User: The target is a YCII-related domain-containing protein from Agaricomycetes, possibly just one domain of it, and the binder is an 80-residue minibinder.

Target: MSAASTADCAPKKHLFMVYAPDKTEEGTLARRLAVREQHLAASKPRHESGLTRVGGMFTTPEGVTSPDAPKHMLGSLMIYEAESIEQVKEIIENDIYYTSGVWDPARMVIAPFFTGHPI

Starting binder: SRRREAEEIIEAFYILFEEKEFRGEGTEAFGEMFAALREALQNPDPREALERLYRLAKKHAKDEEERSLARRLERFLRSS

Predicted structure:
Amino acid sequence: MSAASTADCAPKKHLFMVYAPDKTEEGTLARRLAVREQHLAASKPRHESGLTRVGGMFTTPEGVTSPDAPKHMLGSLMIYEAESIEQVKEIIENDIYYTSGVWDPARMVIAPFFTGHPI
Amino acid sequence: SRRREAEEIIEAFYILFEEKEFRGEGTEAFGEMFAALREALQNPDPREALERLYRLAKKHAKDEEERSLARRLERFLRSS
């Protein structure tokens, strides 16, 4: 008996990218820092389960140059392995970075992602 | 301005420590450092929080990136 044939009935999962830039208004960095620990705590189980395949922040290019260069945190980037885009939207819209006004919903992109290489 | 310079230093520390936290390189001291950063951003006079950040960063620095930021903060604190 082949276990592979029963796997064909499992719900298919897909990768989704989320580009979540931070708002540019004054006070956004302070809000991000104020709710950071709550955000990380809520994110941890998703990382451990493998739902979050990639999660992190992005910056201006100066983030990787001289320590003295002015640099700025621009937002978050995630890749989720999920059953649907609706599942991903639910995760994002309930995230404290979304509900507290750190992320900018007007510039956010959530889309299926098809990698050329394993992640 | 001096306030803008303080905020640039705060943001540089935040980016560095957040990057290290994401890589699993965080230490017990990181909690205190993030608290000092939060206090410095919230306080109209951030000097006390920045001095605490400096002492923590100098004491716990593990590499040249951390030491370089600590020296930048020291120069800022010594200038008036």

What is the site like?

Model: It combines a helical stretch of the target from Leu29 to Leu40, a strand carrying Gly56, Met57 and Thr59, and a loop from Pro67 to Met73. The binder meets it mainly with its first two helices. Every structure and effect on binding here is computed, with nothing measured.

User: Binder Glu8 only brushes target Pro70. Is aspartate in place of Glu8 likely to harm binding?

Model: No, it is likely neutral. The shorter side chain grazes target His72 instead, so neither acid seems to contribute much. The starting binder remains the current lead.

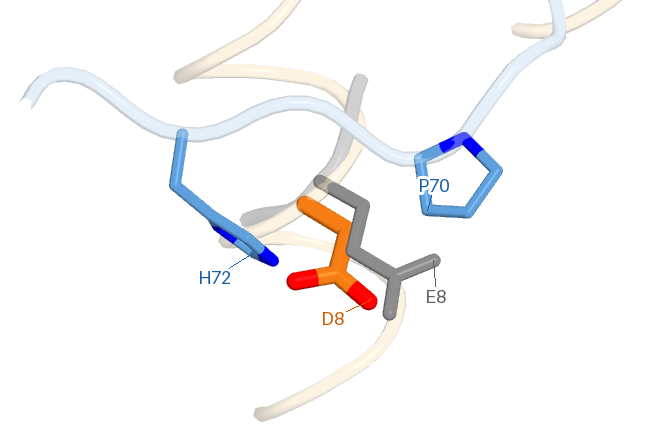
Aspartate in place of Glu8 near Pro70 and His72, with the old side chain gray, the new one orange and target residues blue. Here and below, any dashes link polar atoms that lie close in one sampled model; the text follows the consensus of the predictions, so the two can differ.

User: Binder Glu11 rests against target Leu29 and His72, and hydrogen-bonds to His72 and the Met73 backbone. With aspartate in place of Glu11, is predicted binding increased, decreased or unchanged?

Model: Predicted binding is increased. Aspartate gives up Leu29 but keeps the hydrogen bonds and the His72 packing. Binder Tyr14 now reaches target Met57, and binder Phe34 reaches target Leu33. A shorter acid may let the binder settle closer. This design becomes the current lead.

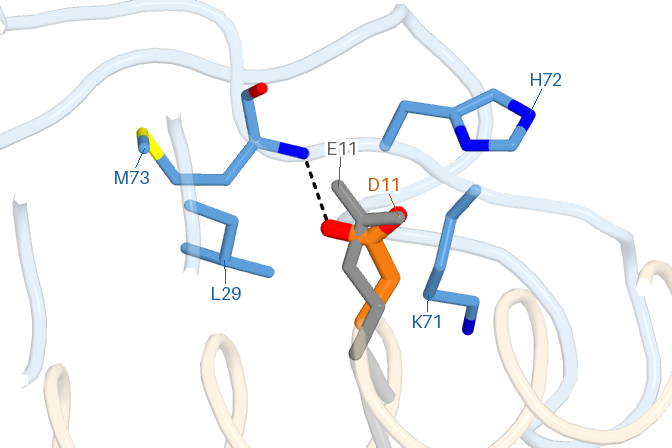
Aspartate in place of Glu11, with target Leu29, Lys71, His72 and Met73.

User: Binder Leu37 hardly meets target Leu33. With methionine in place of Leu37, should the binder attach better?

Model: No, it is predicted to attach about as before. Methionine does pack against Leu33, and binder Asp11 reaches target Leu29, but binder Glu18 loses its packing against target Arg36. These changes may cancel, and Leu37 stays.

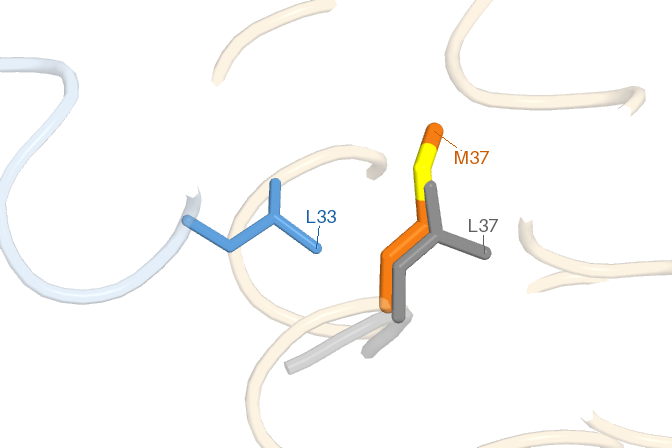
Methionine in place of Leu37, beside target Leu33.

User: Binder Arg72, in the fourth helix, hydrogen-bonds to the backbone of target Pro67 and lies against Asp68. How would binding shift with glutamine in place of Arg72?

Model: It would likely weaken greatly. Glutamine loses the hydrogen bond and only skims Asp68. Binder Leu41 gains contact with target Leu33 while binder Phe34 loses it. Arginine's reach and positive charge probably suit this acidic part of the loop, so it stays.

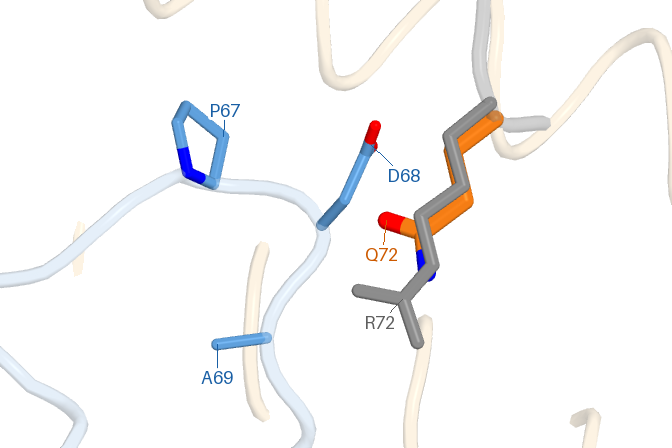
Glutamine in place of Arg72, with target Pro67, Asp68 and Ala69.

User: Binder Ile15 nestles among target Met57, Thr59, Lys71, His72 and Met73. What is the expected outcome of valine in place of Ile15?

Model: Probably much diminished binding. Valine no longer reaches His72. The Tyr14 and Phe34 contacts that came with Asp11 disappear, as does binder Arg72's hydrogen bond. Valine, a carbon smaller, seems to underfill the pocket, and the current lead keeps isoleucine.

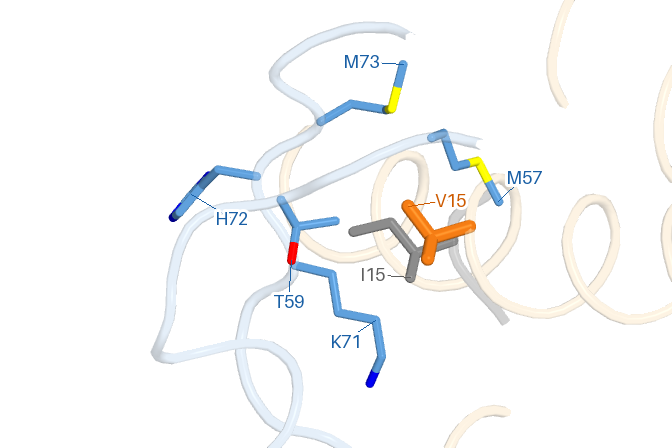
Valine in place of Ile15, among target Met57, Thr59, Lys71, His72 and Met73.

User: Binder Glu19 just grazes target Met57. Is phenylalanine in place of Glu19 likely to be harmful?

Model: Yes, it is likely very harmful, and it is dropped. The ring makes no more of Met57 than glutamate does, and binder Tyr14 loses that methionine. So small a contact change hardly explains the size of the effect.

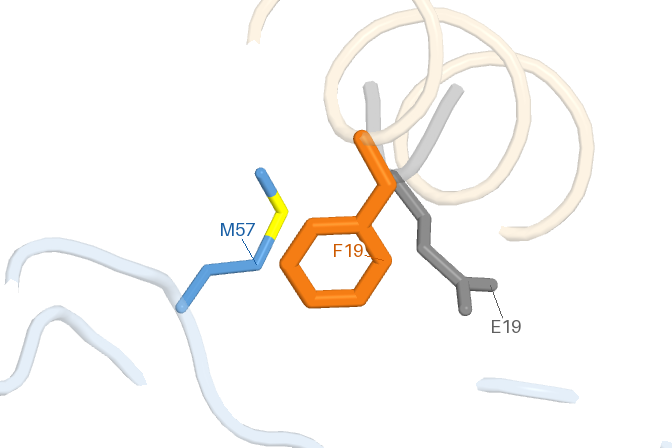
Phenylalanine in place of Glu19, near target Met57.

User: How would you classify the effect of valine in place of Glu19, at that same faint contact?

Model: Predicted binding is decreased, though less severely. Valine also only grazes Met57. Binder Glu8 and Glu18 pick up some packing, but binder Asp11 lets go of target His72, and binder Ile15 of Met57. Those losses may matter more than the gains. Glu19 stays.

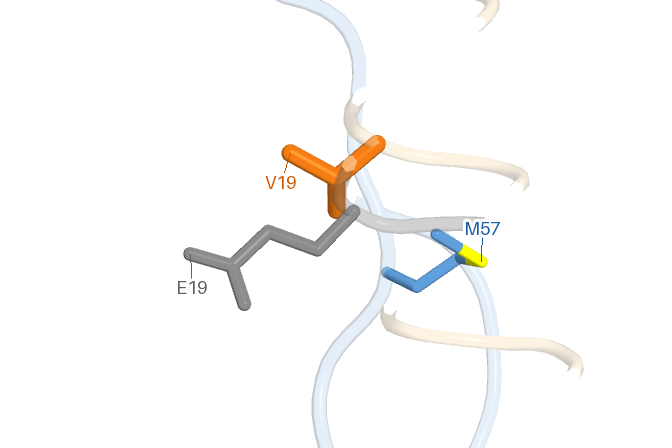
Valine in place of Glu19, near target Met57.

User: Binder Arg38, in the second helix, lies against target Leu33 and Ala34. Should the binder attach better with glutamate in place of Arg38?

Model: Yes, it is predicted to attach better. Glutamate touches the same residues, so contacts do not explain the gain. Charge might, since this target helix carries Arg32 and Arg36, which would favor an acid nearby. This design, with Asp11 and Glu38, becomes the current lead.

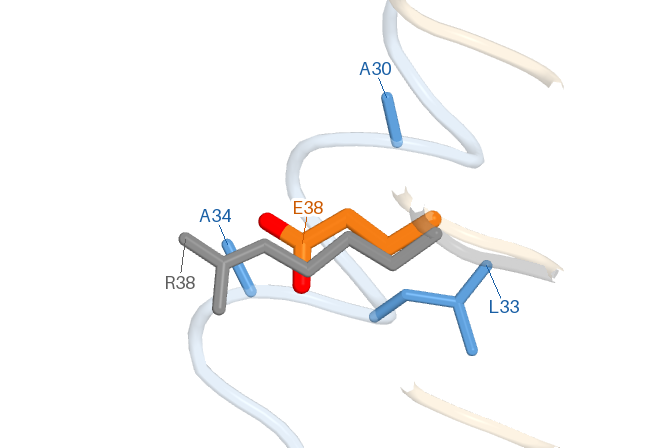
Glutamate in place of Arg38, with target Ala30, Leu33 and Ala34.

User: Binder Ala12 sits against target Lys71. How would binding shift with serine in place of Ala12?

Model: It would likely weaken. Serine trades that packing for a hydrogen bond to the Lys71 backbone. Binder Phe22 gains target Leu40, but binder Ile15 loses target His72. The hydroxyl may disturb the loop's fit, so alanine stays.

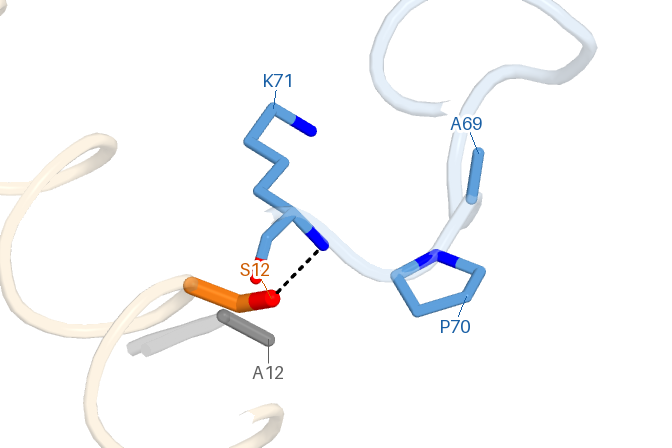
Serine in place of Ala12, with target Ala69, Pro70 and Lys71.

User: With Glu38 present, binder Ile15 still fills the same pocket. What is the expected outcome of valine in place of Ile15 now?

Model: Probably much diminished binding again. Valine misses both Met57 and His72 of the target, and binder Asp11 loses its hydrogen bond to His72, although binder Glu8 now packs there. The pocket appears to need the larger side chain in either background, and Ile15 stays.

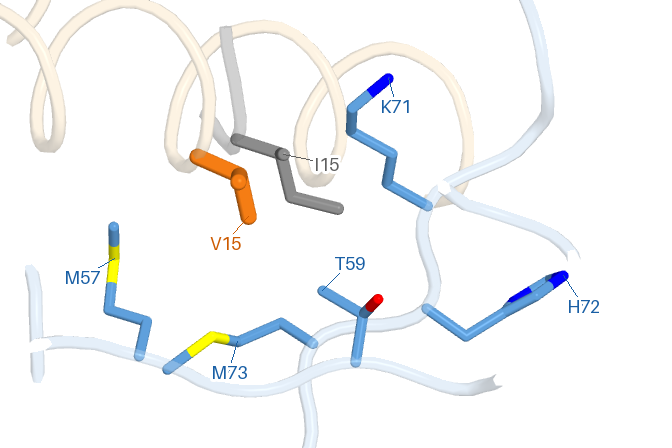
Valine in place of Ile15, with target Met57, Thr59, Lys71, His72 and Met73.

User: Binder Glu19 still has only slight contact with target Met57. Is lysine in place of Glu19 likely to hurt binding?

Model: Yes, it is likely very harmful, although the contacts are essentially unchanged. Phenylalanine, valine and lysine all remove a negative charge, which may be the common cause. Glu19 stays.

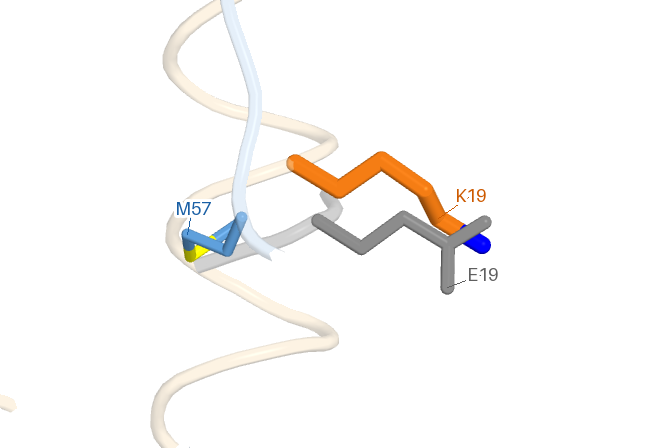
Lysine in place of Glu19, near target Met57.

User: In the current lead, binder Glu8 skims target Pro70, Lys71 and His72. Does tyrosine in place of Glu8 increase binding, decrease it or leave it unchanged?

Model: Predicted binding is about unchanged. The ring packs against Pro70 and His72, but extra contact at this edge seems to be worth little. The mutation is not kept.

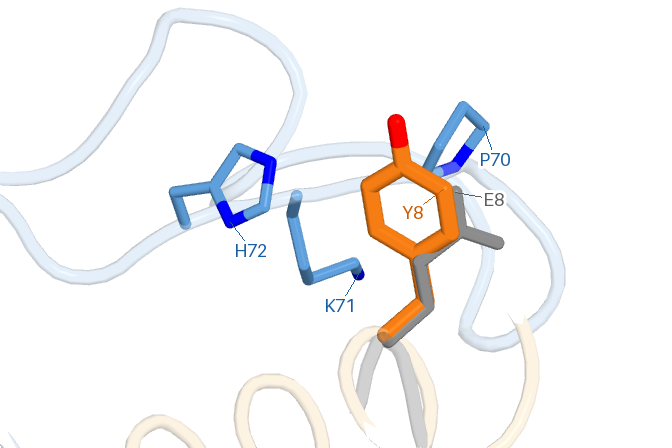
Tyrosine in place of Glu8, with target Pro70, Lys71 and His72.

User: Binder Ile10 is barely within reach of target Leu29. Would the binder attach better with valine in place of Ile10?

Model: No, about as before, by prediction. Valine has the same glancing contact, so the missing carbon probably does little for the interface. Ile10 stays.

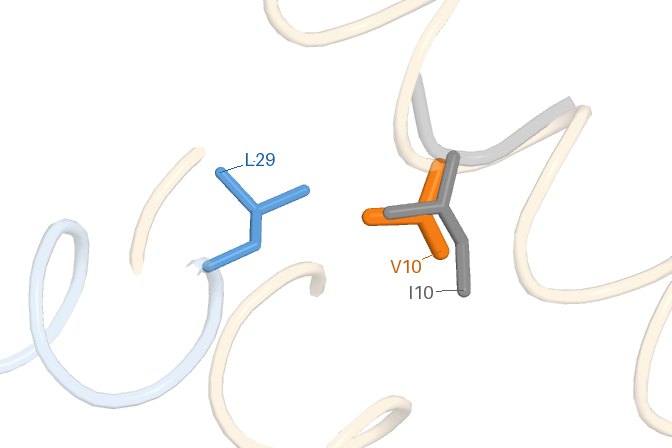
Valine in place of Ile10, near target Leu29.

User: Binder Gln42 lightly touches target Ala30. How would binding shift with leucine in place of Gln42?

Model: It would probably not shift. Leucine packs against Ala30, but an alanine likely offers too little surface to matter. The current lead stands.

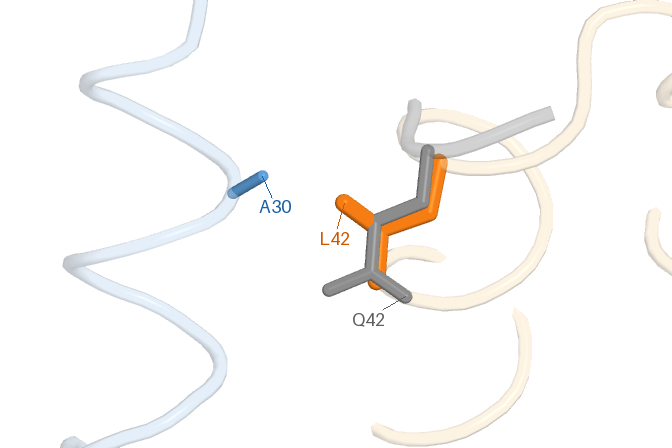
Leucine in place of Gln42, beside target Ala30.

User: What is expected from serine in place of Glu8, the binder residue skimming the target loop?

Model: Probably unchanged binding. Serine just brushes Pro70 and Lys71. With aspartate and tyrosine also neutral, this position seems indifferent to size and charge. Glu8 stays.

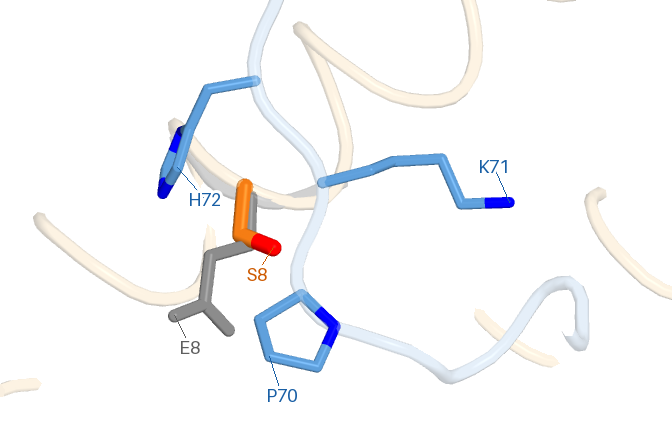
Serine in place of Glu8, with target Pro70, Lys71 and His72.

User: Binder Ile15 packs between the target's strand and loop. Is glutamate in place of Ile15 likely to be harmful?

Model: Yes, it is likely very harmful. The binder can no longer be placed reliably on the target, so there are no new contacts to interpret. Burying a charge between Met57 and Met73 is presumably costly.

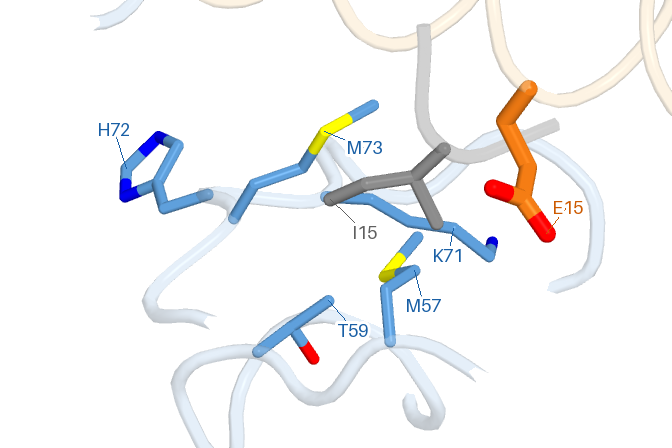
Glutamate in place of Ile15, with target Met57, Thr59, Lys71, His72 and Met73.

User: Which design is best overall?

Model: The one with aspartate in place of Glu11 and glutamate in place of Arg38. It is predicted to bind far better than the start, with a confidently modelled interface.

Final binder: SRRREAEEIIDAFYILFEEKEFRGEGTEAFGEMFAALEEALQNPDPREALERLYRLAKKHAKDEEERSLARRLERFLRSS

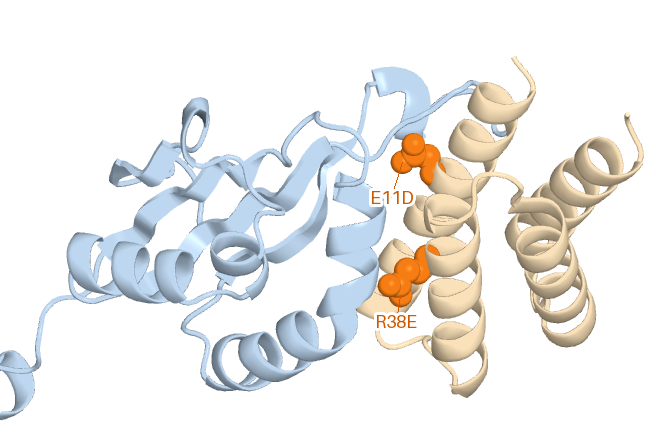
The whole final complex, with the target pale blue, the binder pale orange and the side chains that differ from the start as orange spheres.

User: What does this target want from a binder?

Model: The predictions favor isoleucine at binder position 15, filling the pocket between strand and loop. Beside it they favor a short acid at 11, bonding to target His72 and the Met73 backbone, and alanine at 12. Glutamate is preferred at 19 and 38, perhaps for its charge. Arginine beats glutamine at 72, although its loop contact is not evident in the final model.

Binder Tyr14, Phe22, Phe34 and Leu41 supply hydrophobic packing, while Glu18 and Glu21 form salt bridges with target Arg36, though no mutation tests these roles. The predictions argue against shrinking or charging position 15, adding a hydroxyl at 12, or removing the acid at 19. Extra packing at 8, 37 or 42 brings no expected gain.